The target is an MgtE magnesium transporter intracellular domain-containing protein from Thioalkalivibrio. Its binding site is a mostly helical surface with a few loop residues, and the binder is a 77-residue minibinder.

Target sequence: MDTVQDFHTGAEFRGESAVPGVHWADMRPDPAVAGIQGALEAGQLAAARMRFLKLTERAQAEVLQALDPATLARLADRLPSHGLAQACEHLAESERRDVLGALPGGKRHGVRVILDHRARLA

Starting binder sequence: SEEAEARRAFDRLMELAGDDPELRRLVERFYSSPKLRERLIELLDDVREARRESGFSREQVREFMRAYLEGELAQAQ

Here is the predicted structure of the unmutated complex.
């Protein structure tokens, strides 16, 4: 079932809401998301990593769900699996599933193991 | 050097694999592959942090190592 995205939604008030078919990145993203995405687009992986690691876990979670999948994969490959797991714990199940699905294979499976372990300790 | 770092990671991961023959074989497979060898350095870092921050037991470390290495291989296929 595909959702038709050919609505004639012109420039509806761009400052207020997402229109159908508009990706979250087309809205006004958090400055932290924009800064990290900009660093990654410039090939500045170490800078992107440092910006991410300085965030609170909640802010990290927001960044992980806001990045497009390819960008997320590049960032995550430079992050510790434990840190990724901690951030993912702040996400709803559907958002967590989407983030995990975008991770490189070793990171995805490793983060899953950590999440399962931490859930058993809770 | 990168070669020395990869060798240290291999040695440490073989110690952690203990007498689990399948896991030892996986670690050896990665070390023998020039394309996969560097992943052992990253895996060791992840293992160390998981132990420090999440308190993984030795069994949980091996579970993590297996999941990570198998995940890397599945993606390569």
């Amino acid at each position: 079932m595909d959702t038709v995205q050919d609505f004639h939604t012109g420039a509806e008030f761009r400052g207020e809401s997402a229109v159908p078919g508009v990706h979250w990145a087309d809205m006004r993203p958090d400055p932290a998301v924009a800064g990290i995405q900009g660093a990654l687009e410039a090939g500045q992986l170490a800078a992107a990593r440092m910006r991410f690691l300085k965030l609170t876990e909640r802010a990290q979670a927001e960044v992980l769900q806001a990045l497009d999948p390819a960008t997320l994969a590049r960032l995550a490959d430079r992050l510790p699996s434990h840190g990724l797991a901690q951030a993912c714990e702040h996400l709803a199940e559907s958002e967590r599933r989407d983030v995990l699905g975008a991770l490189p294979g070793g990171k995805r499976h490793g983060v899953r193991v950590i999440l399962d372990h931490r859930a058993r300790l809770a | 050097s990168e070669e020395a770092e990869a060798r240290r990671a291999f040695d440490r991961l073989m110690e952690l694999a203990g007498d689990d023959p399948e896991l030892r074989r996986l670690v050896e497979r990665f070390y023998s592959s020039p394309k996969l060898r560097e992943r052992l350095i990253e895996l060791l870092d992840d293992v160390r942090e998981a132990r420090r921050e999440s308190g993984f037991s030795r069994e949980q470390v091996r579970e993590f190592m297996r999941a990570y290495l198998e995940g890397e291989l599945a993606q390569a296929q």

One stretch of the site includes the target's D77, P80, S81 and H82. Another runs from P104 past G105, G106, K107 and G110 to V113, I114 and H117. The binder faces them with helices 3 and 4 and the loop between. All structures and binding outcomes here are computed by a model, not measured.

What does E to K at position 72 do? In helix 4, the binder's E72 rests against the target's G106 and hydrogen-bonds to its backbone. Predicted binding is far weaker, so the start remains the working design. The model cannot place this variant reliably. Lysine probably cannot replace the carboxylate's backbone bond, and it brings positive charge near the target's K107.

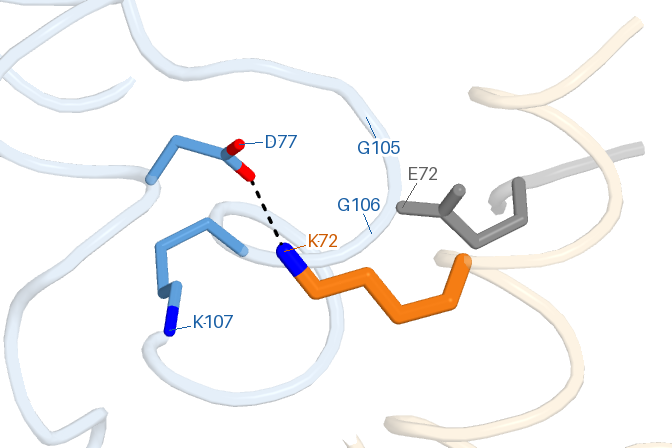
E to K at position 72 near the target's G106 and K107, with the old side chain gray, the new one orange and target residues blue. These views use one predicted model apiece and draw its polar contacts as dashes; the text goes by what most predictions agree on, which may be fewer bonds.

How does D to H at position 46 fare? In helix 3, D46 hydrogen-bonds to the side chain and backbone of the target's S81 and forms a salt bridge with K107. By the model, the variant is much less likely to bind, and its position is uncertain. A bulkier, mostly neutral ring presumably cannot reproduce that network.

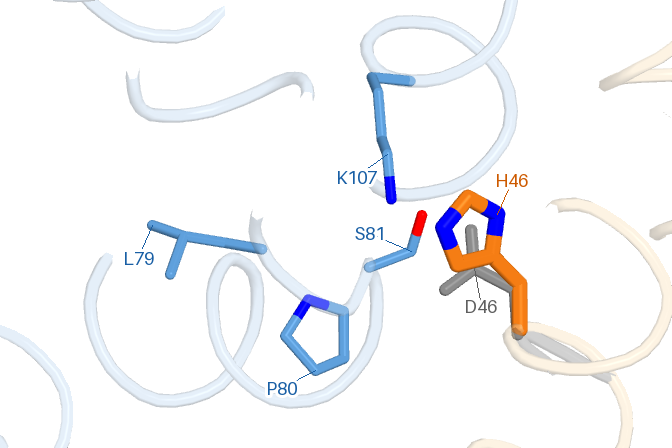
D to H at position 46, overlaid on the earlier pose beside the target's S81 and K107.

What about L to A at position 23? This leucine lies in helix 2 and has no steady contact with the target. Predicted binding becomes far stronger, and the variant becomes the working design. A23 makes no steady contact either, while the binder's E49 and F56 lose touch with the target's H82 and V113, respectively. The contacts do not explain the gain; a shift in the binder's own helix packing is one possibility.

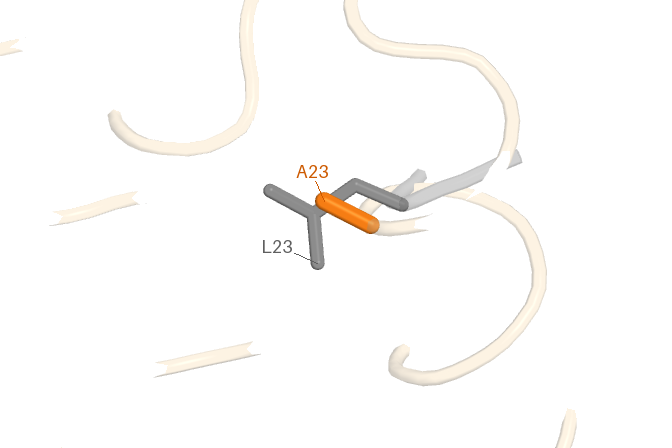
L to A at position 23, with no target residue close enough to show.

What follows from E to H at position 49? In helix 3, E49 lies against the target's P80. The model finds binding much less likely, and E49 stays. With no dependable structure for the variant, it is unclear whether the glutamate's charge or its flexible shape is what matters.

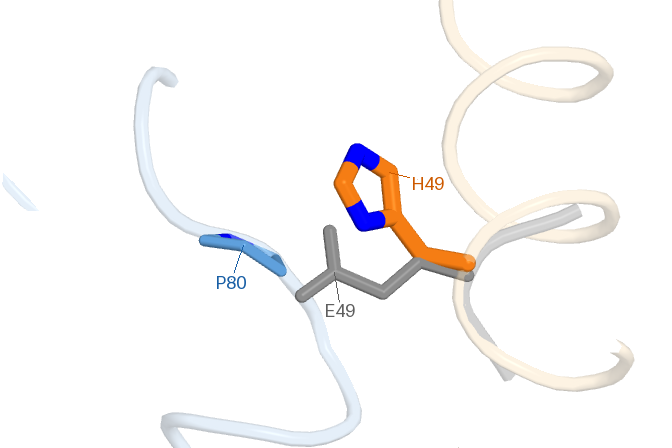
E to H at position 49, overlaid on the earlier pose by the target's P80.

How does helix 4 take A to S at position 67, Y to I at position 68 and Q to V at position 75? A67 touches the target's H109, Y68 covers G106 and K107, and Q75 meets P104 and hydrogen-bonds to the G105 backbone. Predicted binding drops sharply. No clear arrangement emerges. Valine cannot form the glutamine's bond, and beta-branched residues may unsettle the helix, but no single change can be blamed.

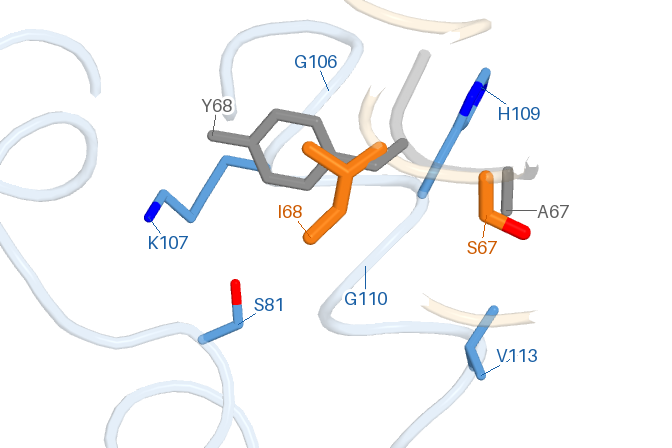
Y to I at position 68 and A to S at position 67, with the target's G106, K107 and H109.

What if D to G at position 46 comes with E to Y at position 72 and Q to H at position 75? D46 engages the target's S81 and K107, while E72 and Q75 bond to the backbone of G106 and G105. This variant is far less likely to bind, by the model, which finds no settled placement for it. Disturbing several polar anchors together is a plausible cause.

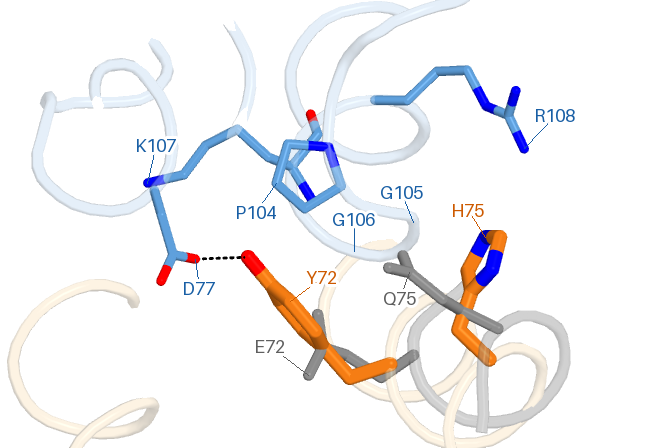
E to Y at position 72 and Q to H at position 75, near the target's P104, G105 and G106.

What comes of S to G at position 54, E to M at position 63 and F to Y at position 64? The loop residue S54 hydrogen-bonds to the target's H82 and H117, E63 touches V113, and F64 nestles among S81, G110, V113 and I114. The result is much weaker predicted binding. The new contacts are unresolved. Tyrosine's hydroxyl may fit poorly in that largely nonpolar patch, though the other changes could also be responsible.

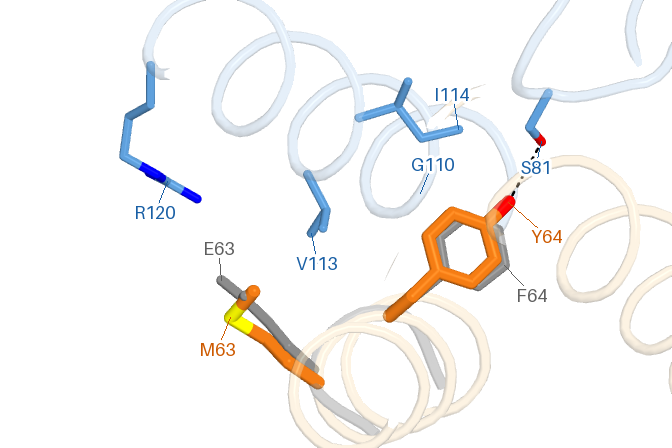
F to Y at position 64 and E to M at position 63, with the target's S81, G110, V113 and I114.

Does V to I at position 27 make a difference? V27 sits in helix 2 without a lasting target contact. Predicted binding is about the same, and valine stays. Isoleucine also remains off the interface, where the extra methyl group seems to be tolerated.

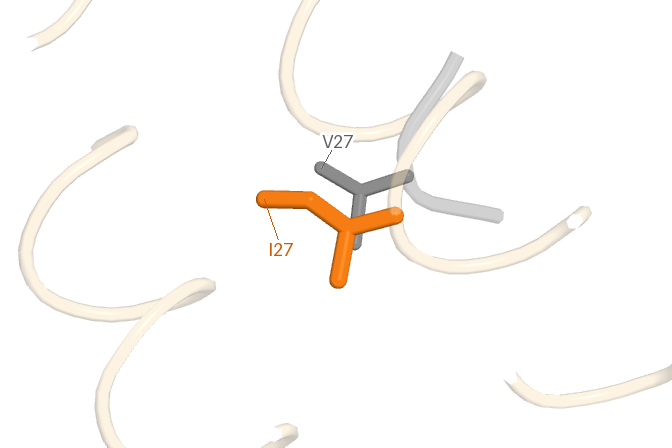
V to I at position 27, with no target residue near enough to draw.

What happens with D to Q at position 46? The aspartate still pairs with the target's S81 and K107. Binding is predicted to be far weaker. Q46 keeps the hydrogen bonds to S81 and touches P80, but the salt bridge is gone. This suggests that hydrogen bonding alone is not enough, and that aspartate's charge, perhaps along with its short reach, matters here.

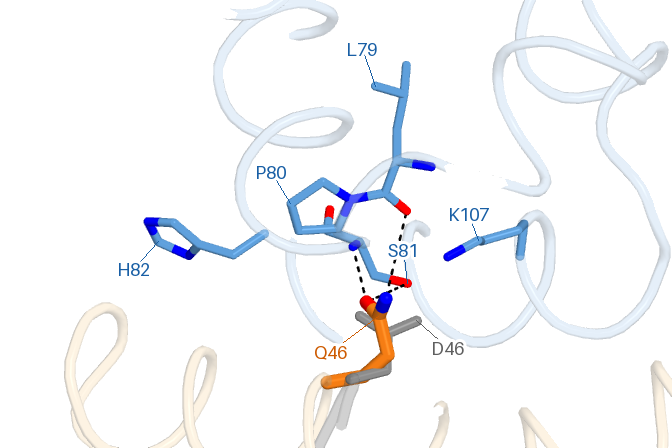
D to Q at position 46, beside the target's P80, S81 and K107.

How do E to R at position 53, G to T at position 55 and Q to I at position 60 act together? E53 leans on the target's H82, G55 only grazes H117, and Q60 hydrogen-bonds to H117. Predicted binding is stronger, and all three enter the working design. R53 still meets H82, T55 has no steady contact, and I60 lies against H117. The binder's S54 loses its backbone bond to H117, and its F64 parts from V113. Nonpolar contact with the histidine ring may help, but the credit cannot be divided.

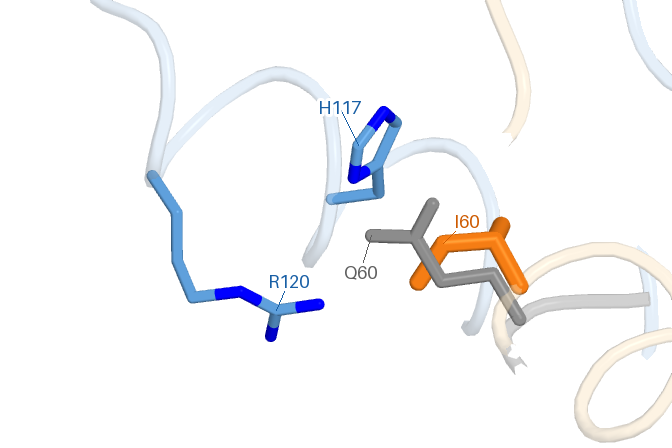
Q to I at position 60, with the target's H117 and R120.

And I to E at position 60? The isoleucine, in helix 4, rests on the target's H117. The model rates binding about equally likely, so I60 is retained. E60 hydrogen-bonds to H117 and forms a salt bridge with R120, and the lost S54 and F64 contacts return. Polar and nonpolar contacts appear to serve comparably here.

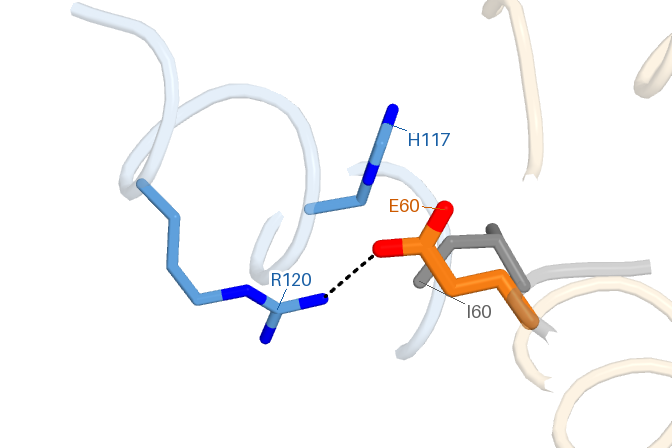
I to E at position 60, near the target's H117 and R120.

What is the effect of E to Q at position 42, A to N at position 67 and Y to Q at position 68? E42 sits near the target's like-charged D77, A67 touches H109, and Y68 lies over G106. Predicted binding weakens greatly, with no trustworthy structure to inspect. Any relief of repulsion is apparently outweighed, perhaps by crowding at 67 or by losing the ring at 68.

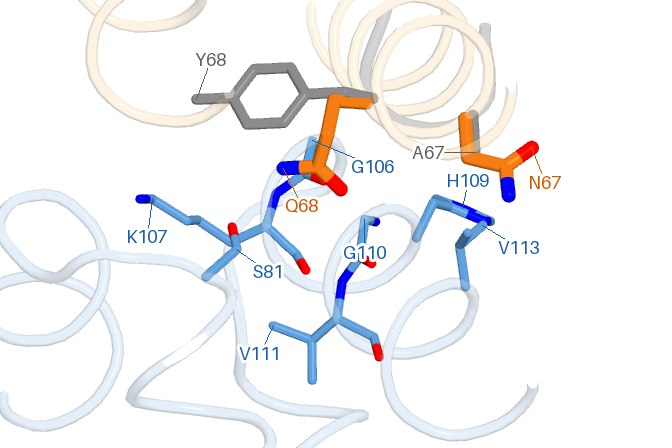
A to N at position 67 and Y to Q at position 68, overlaid on the earlier pose near the target's G106 and H109.

What does Y to F at position 68 do alone? The tyrosine's contact is with the target's G106. There is little change in predicted binding, and Y68 stays. F68 covers G106 and K107, and the binder's E42 gains a salt bridge with K107, while E72 replaces E42 as the acid close to the target's D77. The hydroxyl seems dispensable.

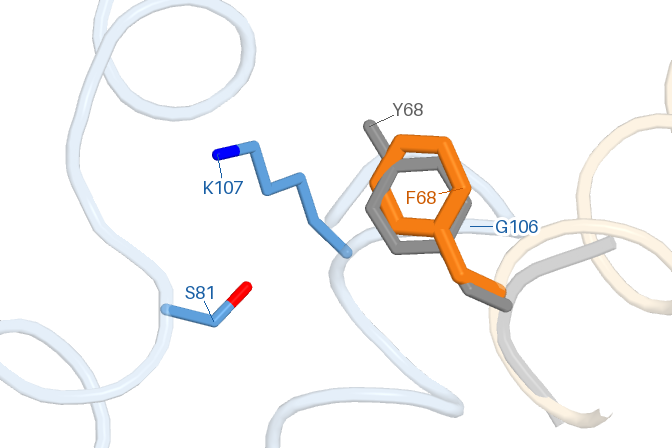
Y to F at position 68, with the target's S81, G106 and K107.

How does F to W at position 64 compare? F64 now sits against the target's S81, G110 and I114. Predicted binding holds level, so phenylalanine is kept. Tryptophan touches the same residues, with some contacts shifting elsewhere. The absence of a side chain on G110 probably leaves room for either ring.

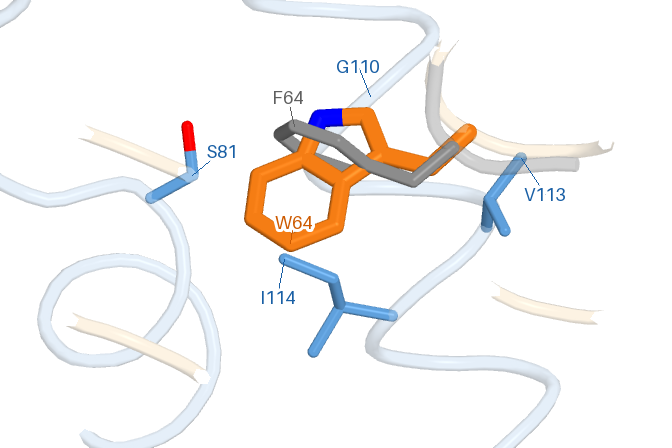
F to W at position 64, among the target's S81, G110, V113 and I114.

What about A to L at position 50? This helix 3 alanine only brushes the target's H82. By the model, the variant is more likely to bind, and it becomes the working design. L50 reaches both H82 and I114. The binder's F56 also gains contact with the target's R118, and E63 a hydrogen bond to H117. The larger nonpolar side chain probably fills space that alanine leaves open.

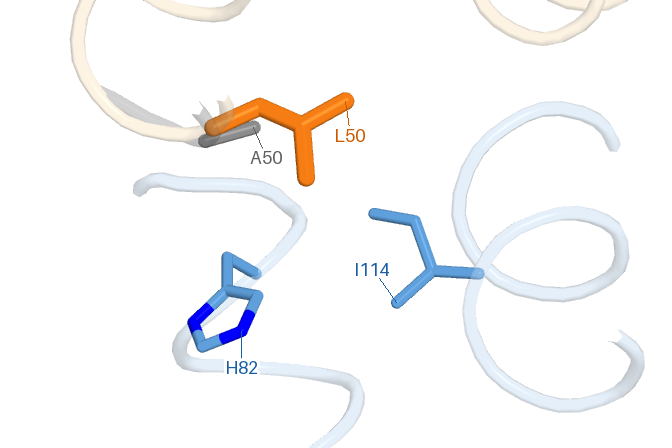
A to L at position 50, beside the target's H82 and I114.

What results from D to N at position 46, F to N at position 64 and G to K at position 71? D46 holds the target's S81 and K107, F64 covers S81, G110 and I114, and G71 skims G105, G106 and H109. Predicted binding is far weaker. The model gives no firm placement. Lost charge, lost aromatic contact and crowding by lysine are all possible reasons.

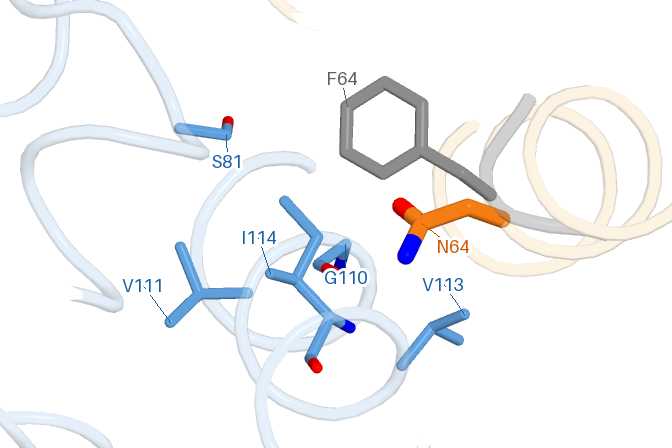
F to N at position 64, overlaid on the earlier pose with the target's S81, G110 and I114.

Does E to D at position 42 matter? E42 is near the target's acidic D77 but now also forms a salt bridge with R78. The predicted outcome is essentially unchanged, and E42 remains. The shorter aspartate has no steady contact, so losing an attraction and a repulsion may roughly cancel.

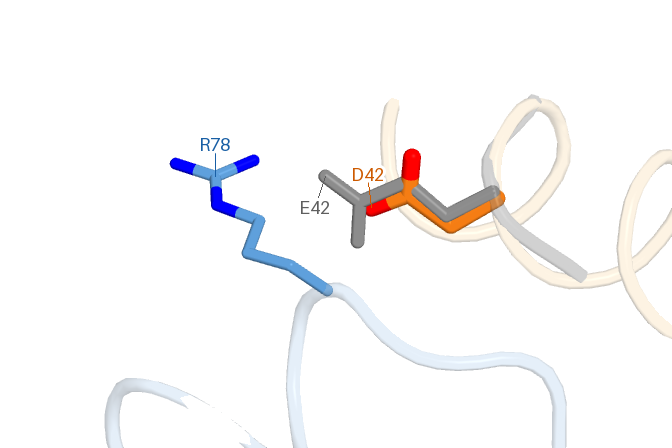
E to D at position 42, with the target's R78.

How does L to I at position 50 turn out? Leucine spans the target's H82 and I114. The variant is about as likely to bind, by the model, and is not carried forward. Isoleucine keeps only the I114 contact, which suggests that reaching this nonpolar residue is the more useful part of the job.

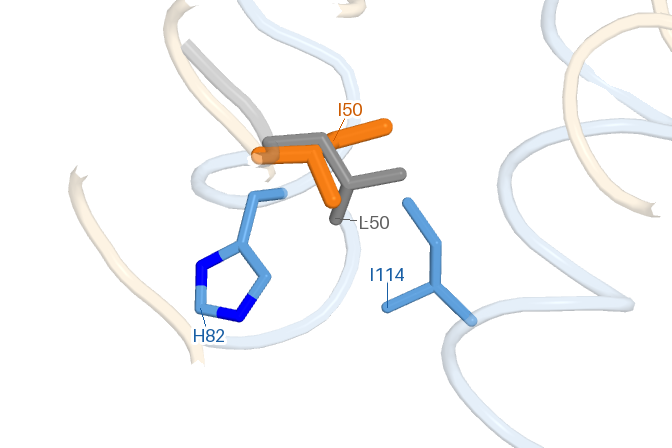
L to I at position 50, next to the target's H82 and I114.

With L50 in place, what does Y to F at position 68 do? Here the tyrosine lies against the target's G106 and K107. Predicted binding again stays about the same, and tyrosine is retained. Phenylalanine preserves those contacts, while the binder's E42 leaves the target's D77 and pairs with K107. As before, the ring alone appears sufficient.

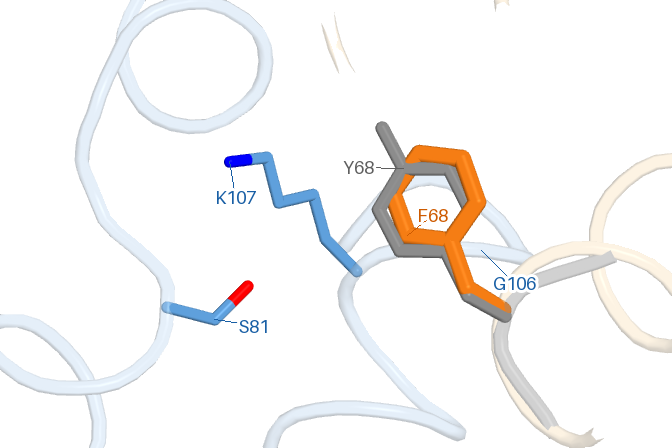
Y to F at position 68, beside the target's S81, G106 and K107.

The best design overall carries L to A at position 23, A to L at position 50, E to R at position 53, G to T at position 55 and Q to I at position 60. Its predicted binding is far stronger than that of the start, and the model is confident of its interface.

Final binder sequence: SEEAEARRAFDRLMELAGDDPEARRLVERFYSSPKLRERLIELLDDVRELRRRSTFSREIVREFMRAYLEGELAQAQ

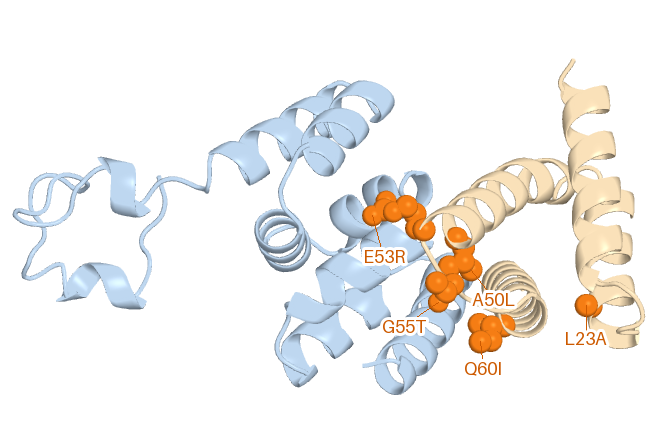
The whole final complex, with the target pale blue, the binder pale orange and side chains that differ from the start as orange spheres.

What, then, does this target want from a binder? The predictions favor a nonpolar center flanked by specific polar contacts. At the center, they favor phenylalanine or tryptophan at binder position 64, over the target's G110 and I114, and leucine or isoleucine at 50, reaching I114. Around it, they favor aspartate at 46 for the target's S81 and K107, glutamate at 72 for the G106 backbone, and glutamate at 49 beside P80. Tyrosine and phenylalanine serve equally at 68. A small residue at 67 and glutamine at 75 seem worth keeping, although they are changed only in combinations.

Position 60 accepts isoleucine or glutamate against the target's H117, and position 42 takes either acid. Away from the interface, the predictions strongly favor alanine over leucine at 23, for reasons the contacts do not reveal. They argue against histidine or glutamine at 46, histidine at 49, lysine at 72, and the combinations that remove the ring at 64 or 68. Tyrosine at 64 also calls for caution, though its own effect is not isolated.